Binder design against a P27 family phage terminase small subunit

A tryptophan on a strand is the most distinctive residue of this otherwise largely helical, arginine-rich site on a bacterial phage terminase small subunit of the P27 family. All structures and binding effects described here were predicted by computation, and none was measured.

Target sequence: MCRMNAAMKEQHFSRINDERARRVYDYLCASCELREGGLTDADQMLVYDYAYAEQVKQQLQDDIKARGIGREYTNGRQKYWQDNKSVPQLRAYCDQQRKTLAELRLTPTSRKAAALDLDDDFATY

Starting minibinder, 76 residues: SRERREARLELVLFQFELFIDDIEFLREAFRKSKEDNHGGGSSGARVSEEIIDWVVELSQEDLRDLIESIVELARS

In silico complex, binder last:
Amino acid sequence: MCRMNAAMKEQHFSRINDERARRVYDYLCASCELREGGLTDADQMLVYDYAYAEQVKQQLQDDIKARGIGREYTNGRQKYWQDNKSVPQLRAYCDQQRKTLAELRLTPTSRKAAALDLDDDFATY
Amino acid sequence: SRERREARLELVLFQFELFIDDIEFLREAFRKSKEDNHGGGSSGARVSEEIIDWVVELSQEDLRDLIESIVELARS
Repeated sequence: MCRMNAAMKEQHFSRINDERARRVYDYLCASCELREGGLTDADQMLVYDYAYAEQVKQQLQDDIKARGIGREYTNGRQKYWQDNKSVPQLRAYCDQQRKTLAELRLTPTSRKAAALDLDDDFATY
Repeated sequence: SRERREARLELVLFQFELFIDDIEFLREAFRKSKEDNHGGGSSGARVSEEIIDWVVELSQEDLRDLIESIVELARS
């Protein structure tokens, strides 16, 4: 069956409280329902992973707002740079989300890999 | 159907918003940090340049993917 599982959504929303992340969840579920194959339970778990990552990214952004991308500090005669590790973590979640979209077959590359025929109307443009 | 085309367009626009928000956030964060690395002789200046290069590379890849998604949607 290729529809949103309401019990799974309720369980997922117990862990996702961020309004933006909840909107992302609903949009991705609807997108999977409309693309070839419909929304399976496995797809819905990937949607959860994406939306949860969106919530974590908001927390990482808040930390970057507070502490910046790094700070310079002095130890005696030398200056040292210390990175805010939330920056590479934000990058990692962005990368994970792109991979998850590909697994959901919602990116141009993953849709081309799954499709057997492509519309040629724009091929010569 | 029309409803499916509209939902697909909404997804592409939503994905674009998410990527643009992340890119703009990081660009602003780097802009605010830039002044402390004036002069550029320290290890902090090199690390800042590496972070800036990564953000630029990420932005270009994400934008290309999103533009291709929009173009593909326009074909359907």

The binder had two helices joined by a glycine-rich loop. On the first, Phe14 lay against target Val24 and Tyr27, and Phe25 against Gln61, Ile64, Lys65 and Leu90. On the second, Val47 met the tryptophan, Trp81, while Asp62 and Glu72 paired with target Arg98 and Arg111. All substitutions were made in the binder.

Candidate 1. L11Y/E72D/R75H changed both helices. Leu11 had rested against target Ser31 and Leu106, binder Glu72 had paired with Arg111, and Arg75 had no lasting contact. Predicted affinity fell relative to the start, and the model could not place the binder reliably. A bulky tyrosine or a shortened acid could have been responsible, but their effects were not separable.

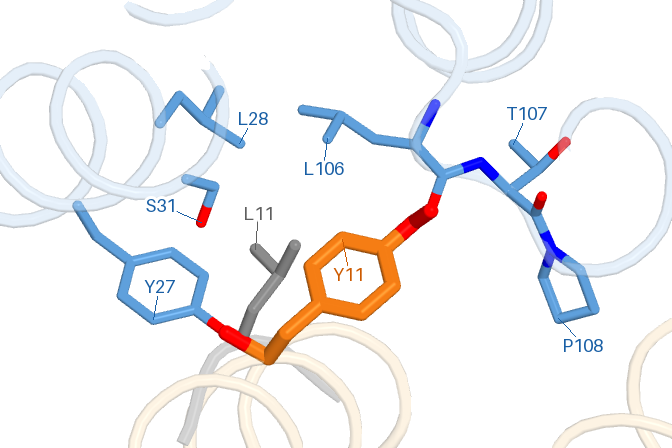
L11Y beside target Tyr27, Ser31 and Leu106, with the old side chain gray, the new one orange and target residues blue. In every panel, a dashed line is a polar contact in that particular model; some don't hold up in repeat predictions, and the text doesn't count them.

Candidate 2. D65E lengthened a second-helix acid that had grazed target Pro108 and Thr109. Predicted affinity was essentially unchanged, and the start remained the running best. Glu65 leaned on Pro108 and hydrogen-bonded to Thr109, while binder Glu68 gained a salt bridge to Lys112. Such polar contacts may barely repay the cost of displacing water.

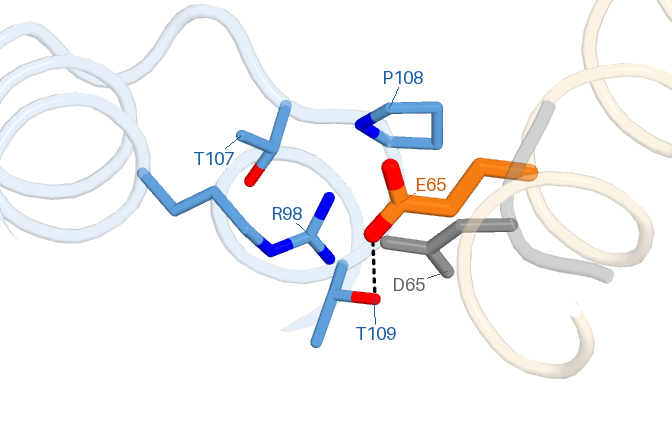
D65E near target Arg98, Pro108 and Thr109, with the old binder laid onto the new pose.

Candidate 3. R75E reversed the charge near the end of the second helix, where the arginine had no regular partner. The candidate was expected to bind about as well as the start and was not kept. The glutamate found no partner either, suggesting that this position lay outside the working interface.

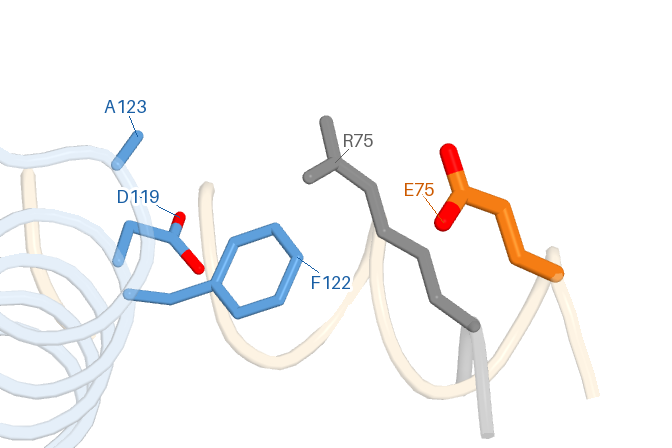
R75E with target Asp119, Phe122 and Ala123.

Candidate 4. N37Y/E68D altered loop residue Asn37, which had brushed target Trp81, and second-helix Glu68, which had brushed Pro108. Predicted affinity rose, and this became the running best. Tyr37 now lay against Trp81 and Asp68 against Pro108. The binder shifted: Arg4 hydrogen-bonded to the backbone of target Leu34, and Leu11 exchanged Leu106 for Tyr27 and Ala30. Aromatic packing on the tryptophan was a plausible benefit, although neither substitution was tested alone.

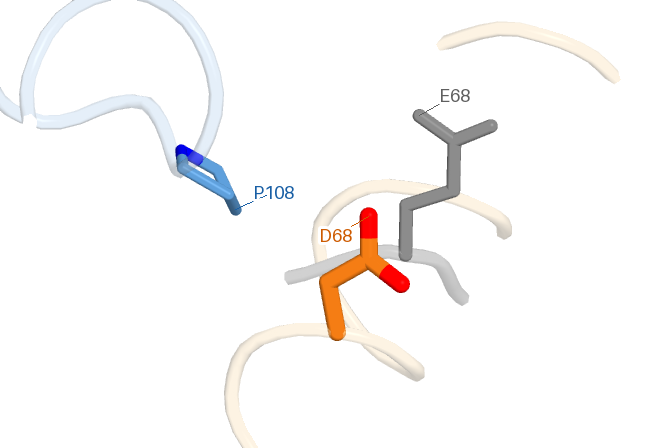
E68D beside target Pro108.

Candidate 5. E17Q replaced a first-helix glutamate, salt-bridged to target Arg23, with its neutral amide. It was expected to be a weaker binder than the running best. No dependable binding arrangement emerged. Because glutamine preserves size and hydrogen-bonding ability, the missing negative charge was the likely cause.

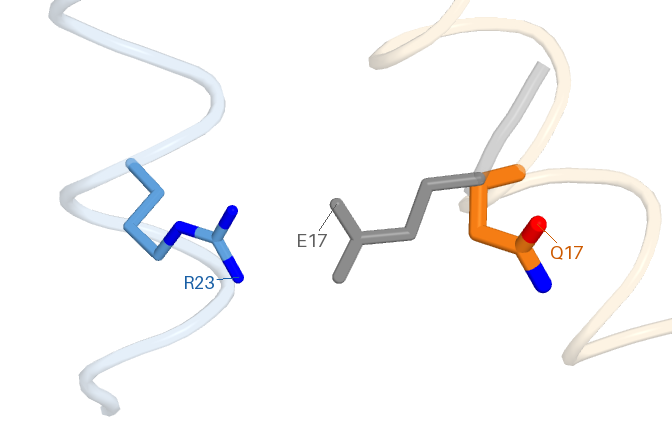
E17Q beside target Arg23, with the variant laid onto the earlier design's pose.

Candidate 6. G44S added a small side chain early in the second helix, where the glycine had made no consistent target contact. Predicted affinity rose, and the substitution was carried forward. Ser44 also stayed clear of the target, although binder Asp65 settled against Pro108. Replacing flexible glycine may have steadied the helix, but the local contacts did not explain the gain.

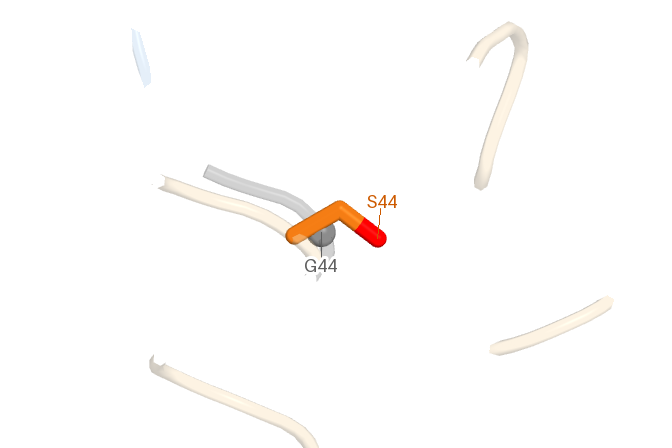
G44S, with no target residue close enough to be drawn.

Candidate 7. L18I/S33N/V47A changed Leu18 and Ser33 on the first helix and Val47 on the second. Leu18 had touched target Val24, Ser33 had lain against Ile69 and hydrogen-bonded to its backbone, and Val47 had contacted Ile69 and Trp81. Predicted affinity fell sharply. In a shifted pose, Ile18 only skimmed the target, Asn33 touched Ile69 without the hydrogen bond, and Ala47 lost contact. Binder Glu17 also parted from Arg23. Poorer nonpolar packing probably contributed, though this candidate could not assign the loss to one substitution.

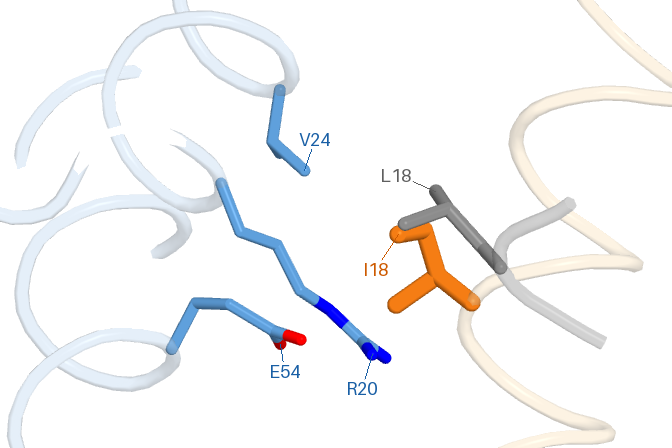
L18I near target Arg20, Val24 and Glu54.

Candidate 8. F14L/S43G shrank first-helix Phe14, which had spanned target Arg23, Val24 and Tyr27, and second-helix Ser43, which had touched Trp81. The result was expected to be a much weaker binder, and its placement was uncertain. Leucine may have covered too little of the patch beneath the ring, or glycine may have loosened the helix near the tryptophan.

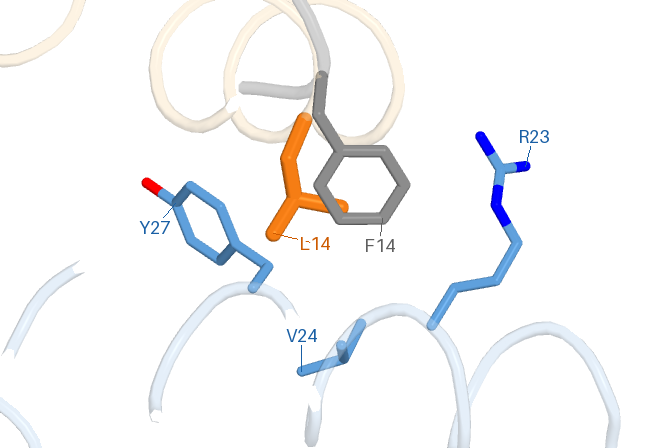
F14L by target Arg23, Val24 and Tyr27, with the variant laid onto the earlier design's pose.

Candidate 9. S33N alone replaced the serine that hydrogen-bonded to the backbone of target Ile69. Predicted affinity fell, though less than in candidate 7. Asn33 again kept the contact but lost the hydrogen bond, and the binder moved, bringing its Arg8 close to the similarly charged target Arg111. The short hydroxyl side chain apparently suited this backbone better than a larger amide.

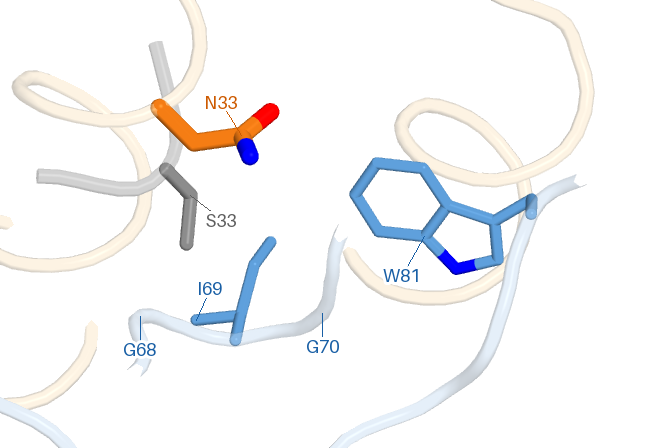
S33N near target Gly68, Ile69, Gly70 and Trp81.

Candidate 10. E57M put an uncharged side chain in place of a second-helix glutamate paired with target Arg91. A steep fall in predicted affinity followed, with no trustworthy pose. Methionine has similar length but cannot form a salt bridge, which pointed to a need for charge opposite this arginine.

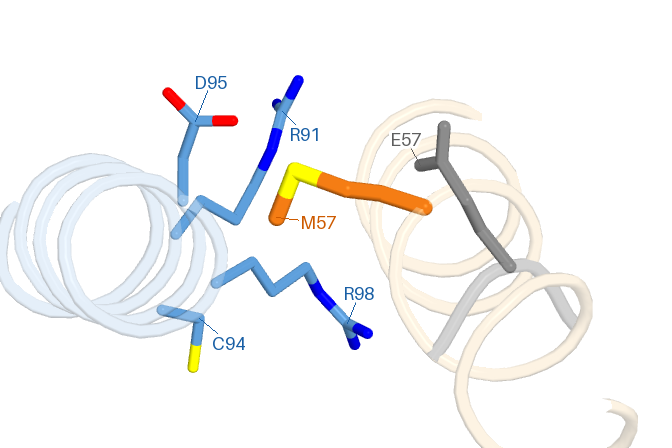
E57M near target Arg91, Cys94, Asp95 and Arg98.

Candidate 11. D21E/Y37F lengthened the first-helix acid paired with target Arg20 and removed the hydroxyl from loop residue Tyr37, which had rested on target Glu72. This was expected to be a far weaker binder. Glu21 still paired with Arg20, and Phe37 contacted target Glu72 and Trp81. However, the pose shifted, and binder Glu17 and Asp22 lost their salt bridges to Arg23 and Arg20. Either substitution might have disturbed the fit, even with its own contacts preserved.

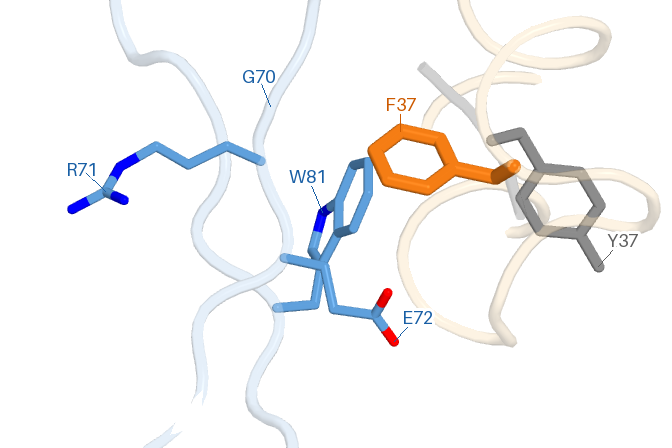
Y37F beside target Gly70, Arg71, Glu72 and Trp81.

Candidate 12. A7I enlarged a first-helix alanine that had lightly touched target Leu34. Predicted affinity dropped markedly, and the model found no convincing complex. The light contact evidently did not mean spare room: a branched isoleucine may have crowded Leu34 or strained the helix.

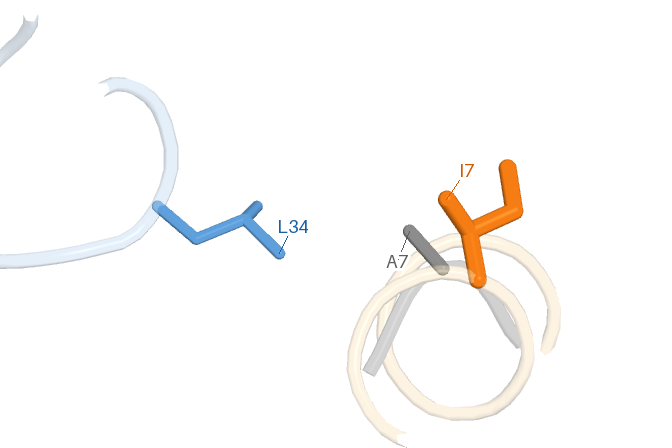
A7I beside target Leu34, with the variant laid onto the earlier design's pose.

Candidate 13. Q15L made a first-helix position nonpolar where glutamine had lain against target Tyr27. The candidate was expected to be a much weaker binder and could not be docked with confidence. Leucine often suits an aromatic neighbour, so the contacts left this unexplained, though the slimmer, polar glutamine may have fitted better.

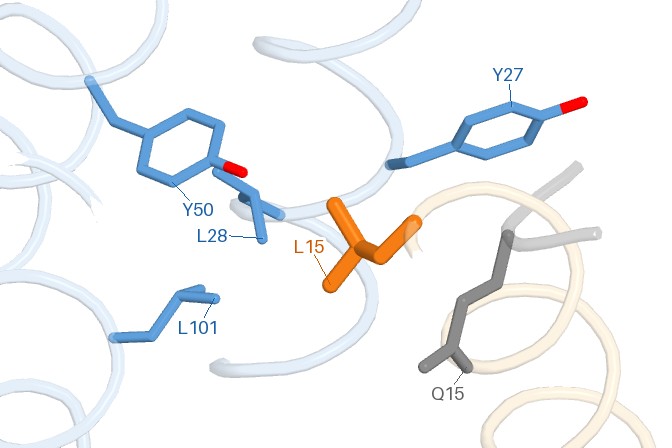
Q15L near target Tyr27, Leu28, Tyr50 and Leu101.

Candidate 14. L18I by itself changed the branching of the leucine that contacted target Val24. Predicted affinity fell heavily, and the binding mode became uncertain. This substitution was therefore enough for a large loss like that of candidate 7. Isoleucine branches nearer the backbone and is less favourable in a helix, so shape probably mattered more than hydrophobicity.

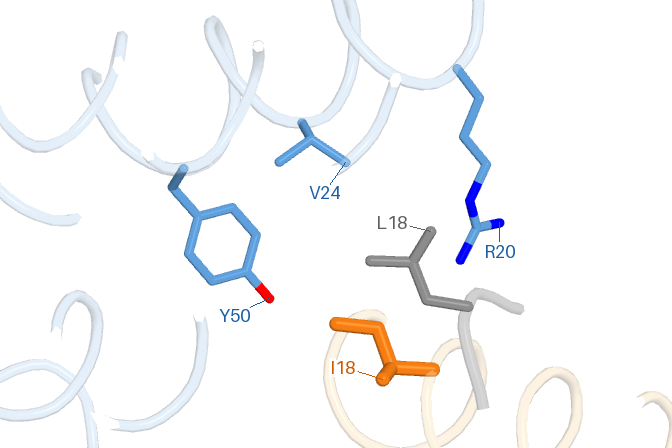
L18I near target Arg20, Val24 and Tyr50.

Candidate 15. K34A/W54L/V55I changed first-helix Lys34 and second-helix Trp54 and Val55. Only Trp54 had made sustained contact, with target Leu90 and Arg91. Predicted affinity rose, making this the running best. Leu54 merely grazed Ile69, Val87, Leu90 and Arg91, while Ala34 and Ile55 stayed off the target. Binder Arg46 gained contact with Trp81, Glu50 paired with Arg91, and Glu57 lay along that arginine. Removing the large ring may have let these neighbours approach, or the other substitutions may have stabilized the helices, so the credit belonged to the set.

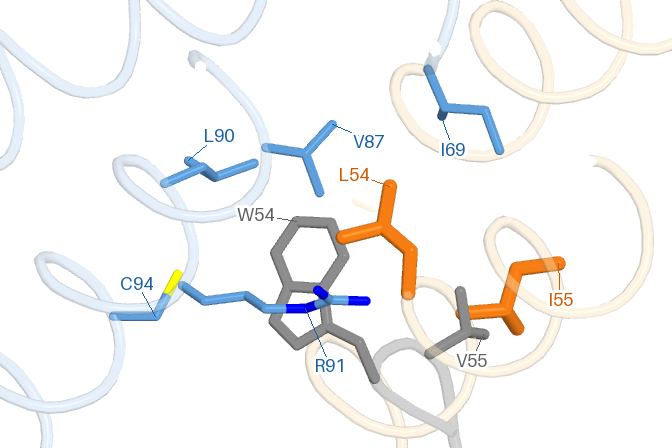
W54L/V55I near target Ile69, Val87, Leu90, Arg91 and Cys94.

Candidate 16. E61I replaced a second-helix glutamate that had lain against target Arg98 and formed a salt bridge with it. It was expected to be a weaker binder. Ile61 made no persistent contact, binder Asp62 also lost Arg98, and Glu57 switched from Arg91 to Arg98. The acids appeared to work as a group, with the loss of one rearranging the others.

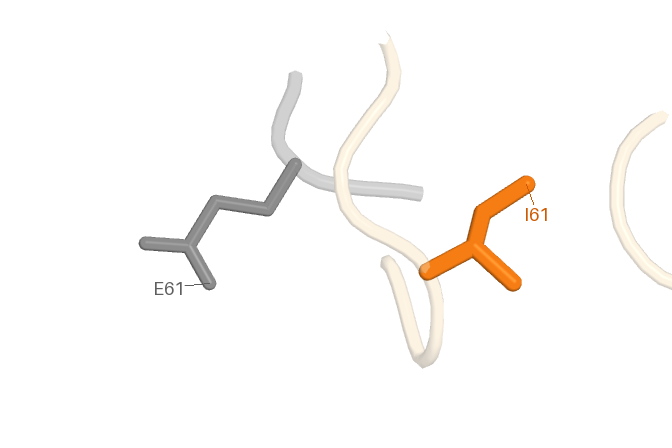
E61I, with the old binder laid onto the new pose and no target residue close enough to be drawn.

Candidate 17. E17F placed an aromatic ring at the position that had paired with target Arg23. Predicted affinity fell substantially, and no reliable pose was obtained. Although rings can stack on arginine, this result and E17Q both suggested that Arg23 needed an acidic partner. Bulk may have added to the penalty.

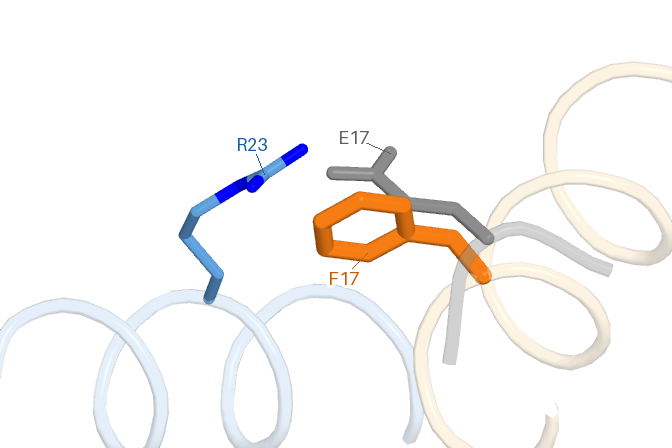
E17F beside target Arg23, with the variant laid onto the earlier design's pose.

Candidate 18. D22N neutralized a first-helix aspartate salt-bridged to target Arg20. The candidate was expected to be a stronger binder and was kept. Asn22 only brushed Gln61, binder Leu18 gained contact with Tyr27, and the salt bridges from binder Glu28 to Lys65 and Glu50 to Arg91 disappeared. Binder Asp21 still paired with Arg20, so the neighbouring charge may have been redundant and costly to bury, though the contacts did not establish this.

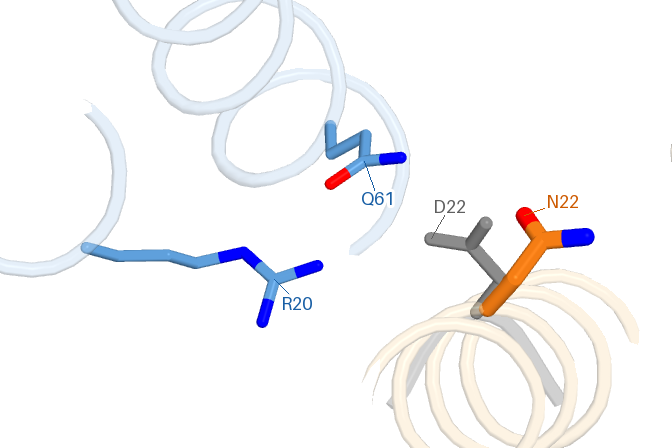
D22N near target Arg20 and Gln61.

Candidate 18 was the best design overall. It carried D22N/K34A/N37Y/G44S/W54L/V55I/E68D, had a confidently modelled interface, and was expected to be a much stronger binder than the start.

Final sequence: SRERREARLELVLFQFELFIDNIEFLREAFRKSAEDYHGGGSSSARVSEEIIDLIVELSQEDLRDLIDSIVELARS

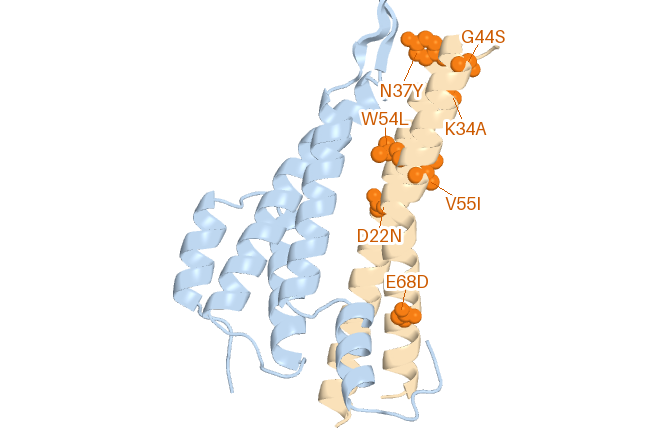
The final complex, with the target pale blue, the binder pale orange and side chains that differ from the start as orange spheres.

The predictions favored well-placed acids opposite the target's arginines. Support was clearest for binder Glu17 at Arg23, Glu57 at Arg91 and Glu61 at Arg98. Binder Asp21 at Arg20, Asp62 and Asp65 at Arg98, and Glu72 at Arg111 extended that pattern. Position 22 was the exception, preferring a neutral amide.

They also favored closely fitted packing along the first helix, with binder Leu11, Phe14, Gln15 and Leu18 around target Val24 and Tyr27, and a small residue at position 7. Binder Phe25 against Ile64 and Leu90, and Leu58 against Leu90 and Cys94, supplied further nonpolar contact but were never varied. Target Ile69 was best met by a serine at binder position 33, and Trp81 by Tyr37, Arg46 and Val47, although the tyrosine and valine were tested only in combinations. Serine was preferred to glycine at position 44.

The changes to avoid, on these predictions, were removing the charge at binder positions 17, 57 or 61, introducing isoleucine at 7 or 18, placing leucine at 15, and replacing Ser33 with asparagine.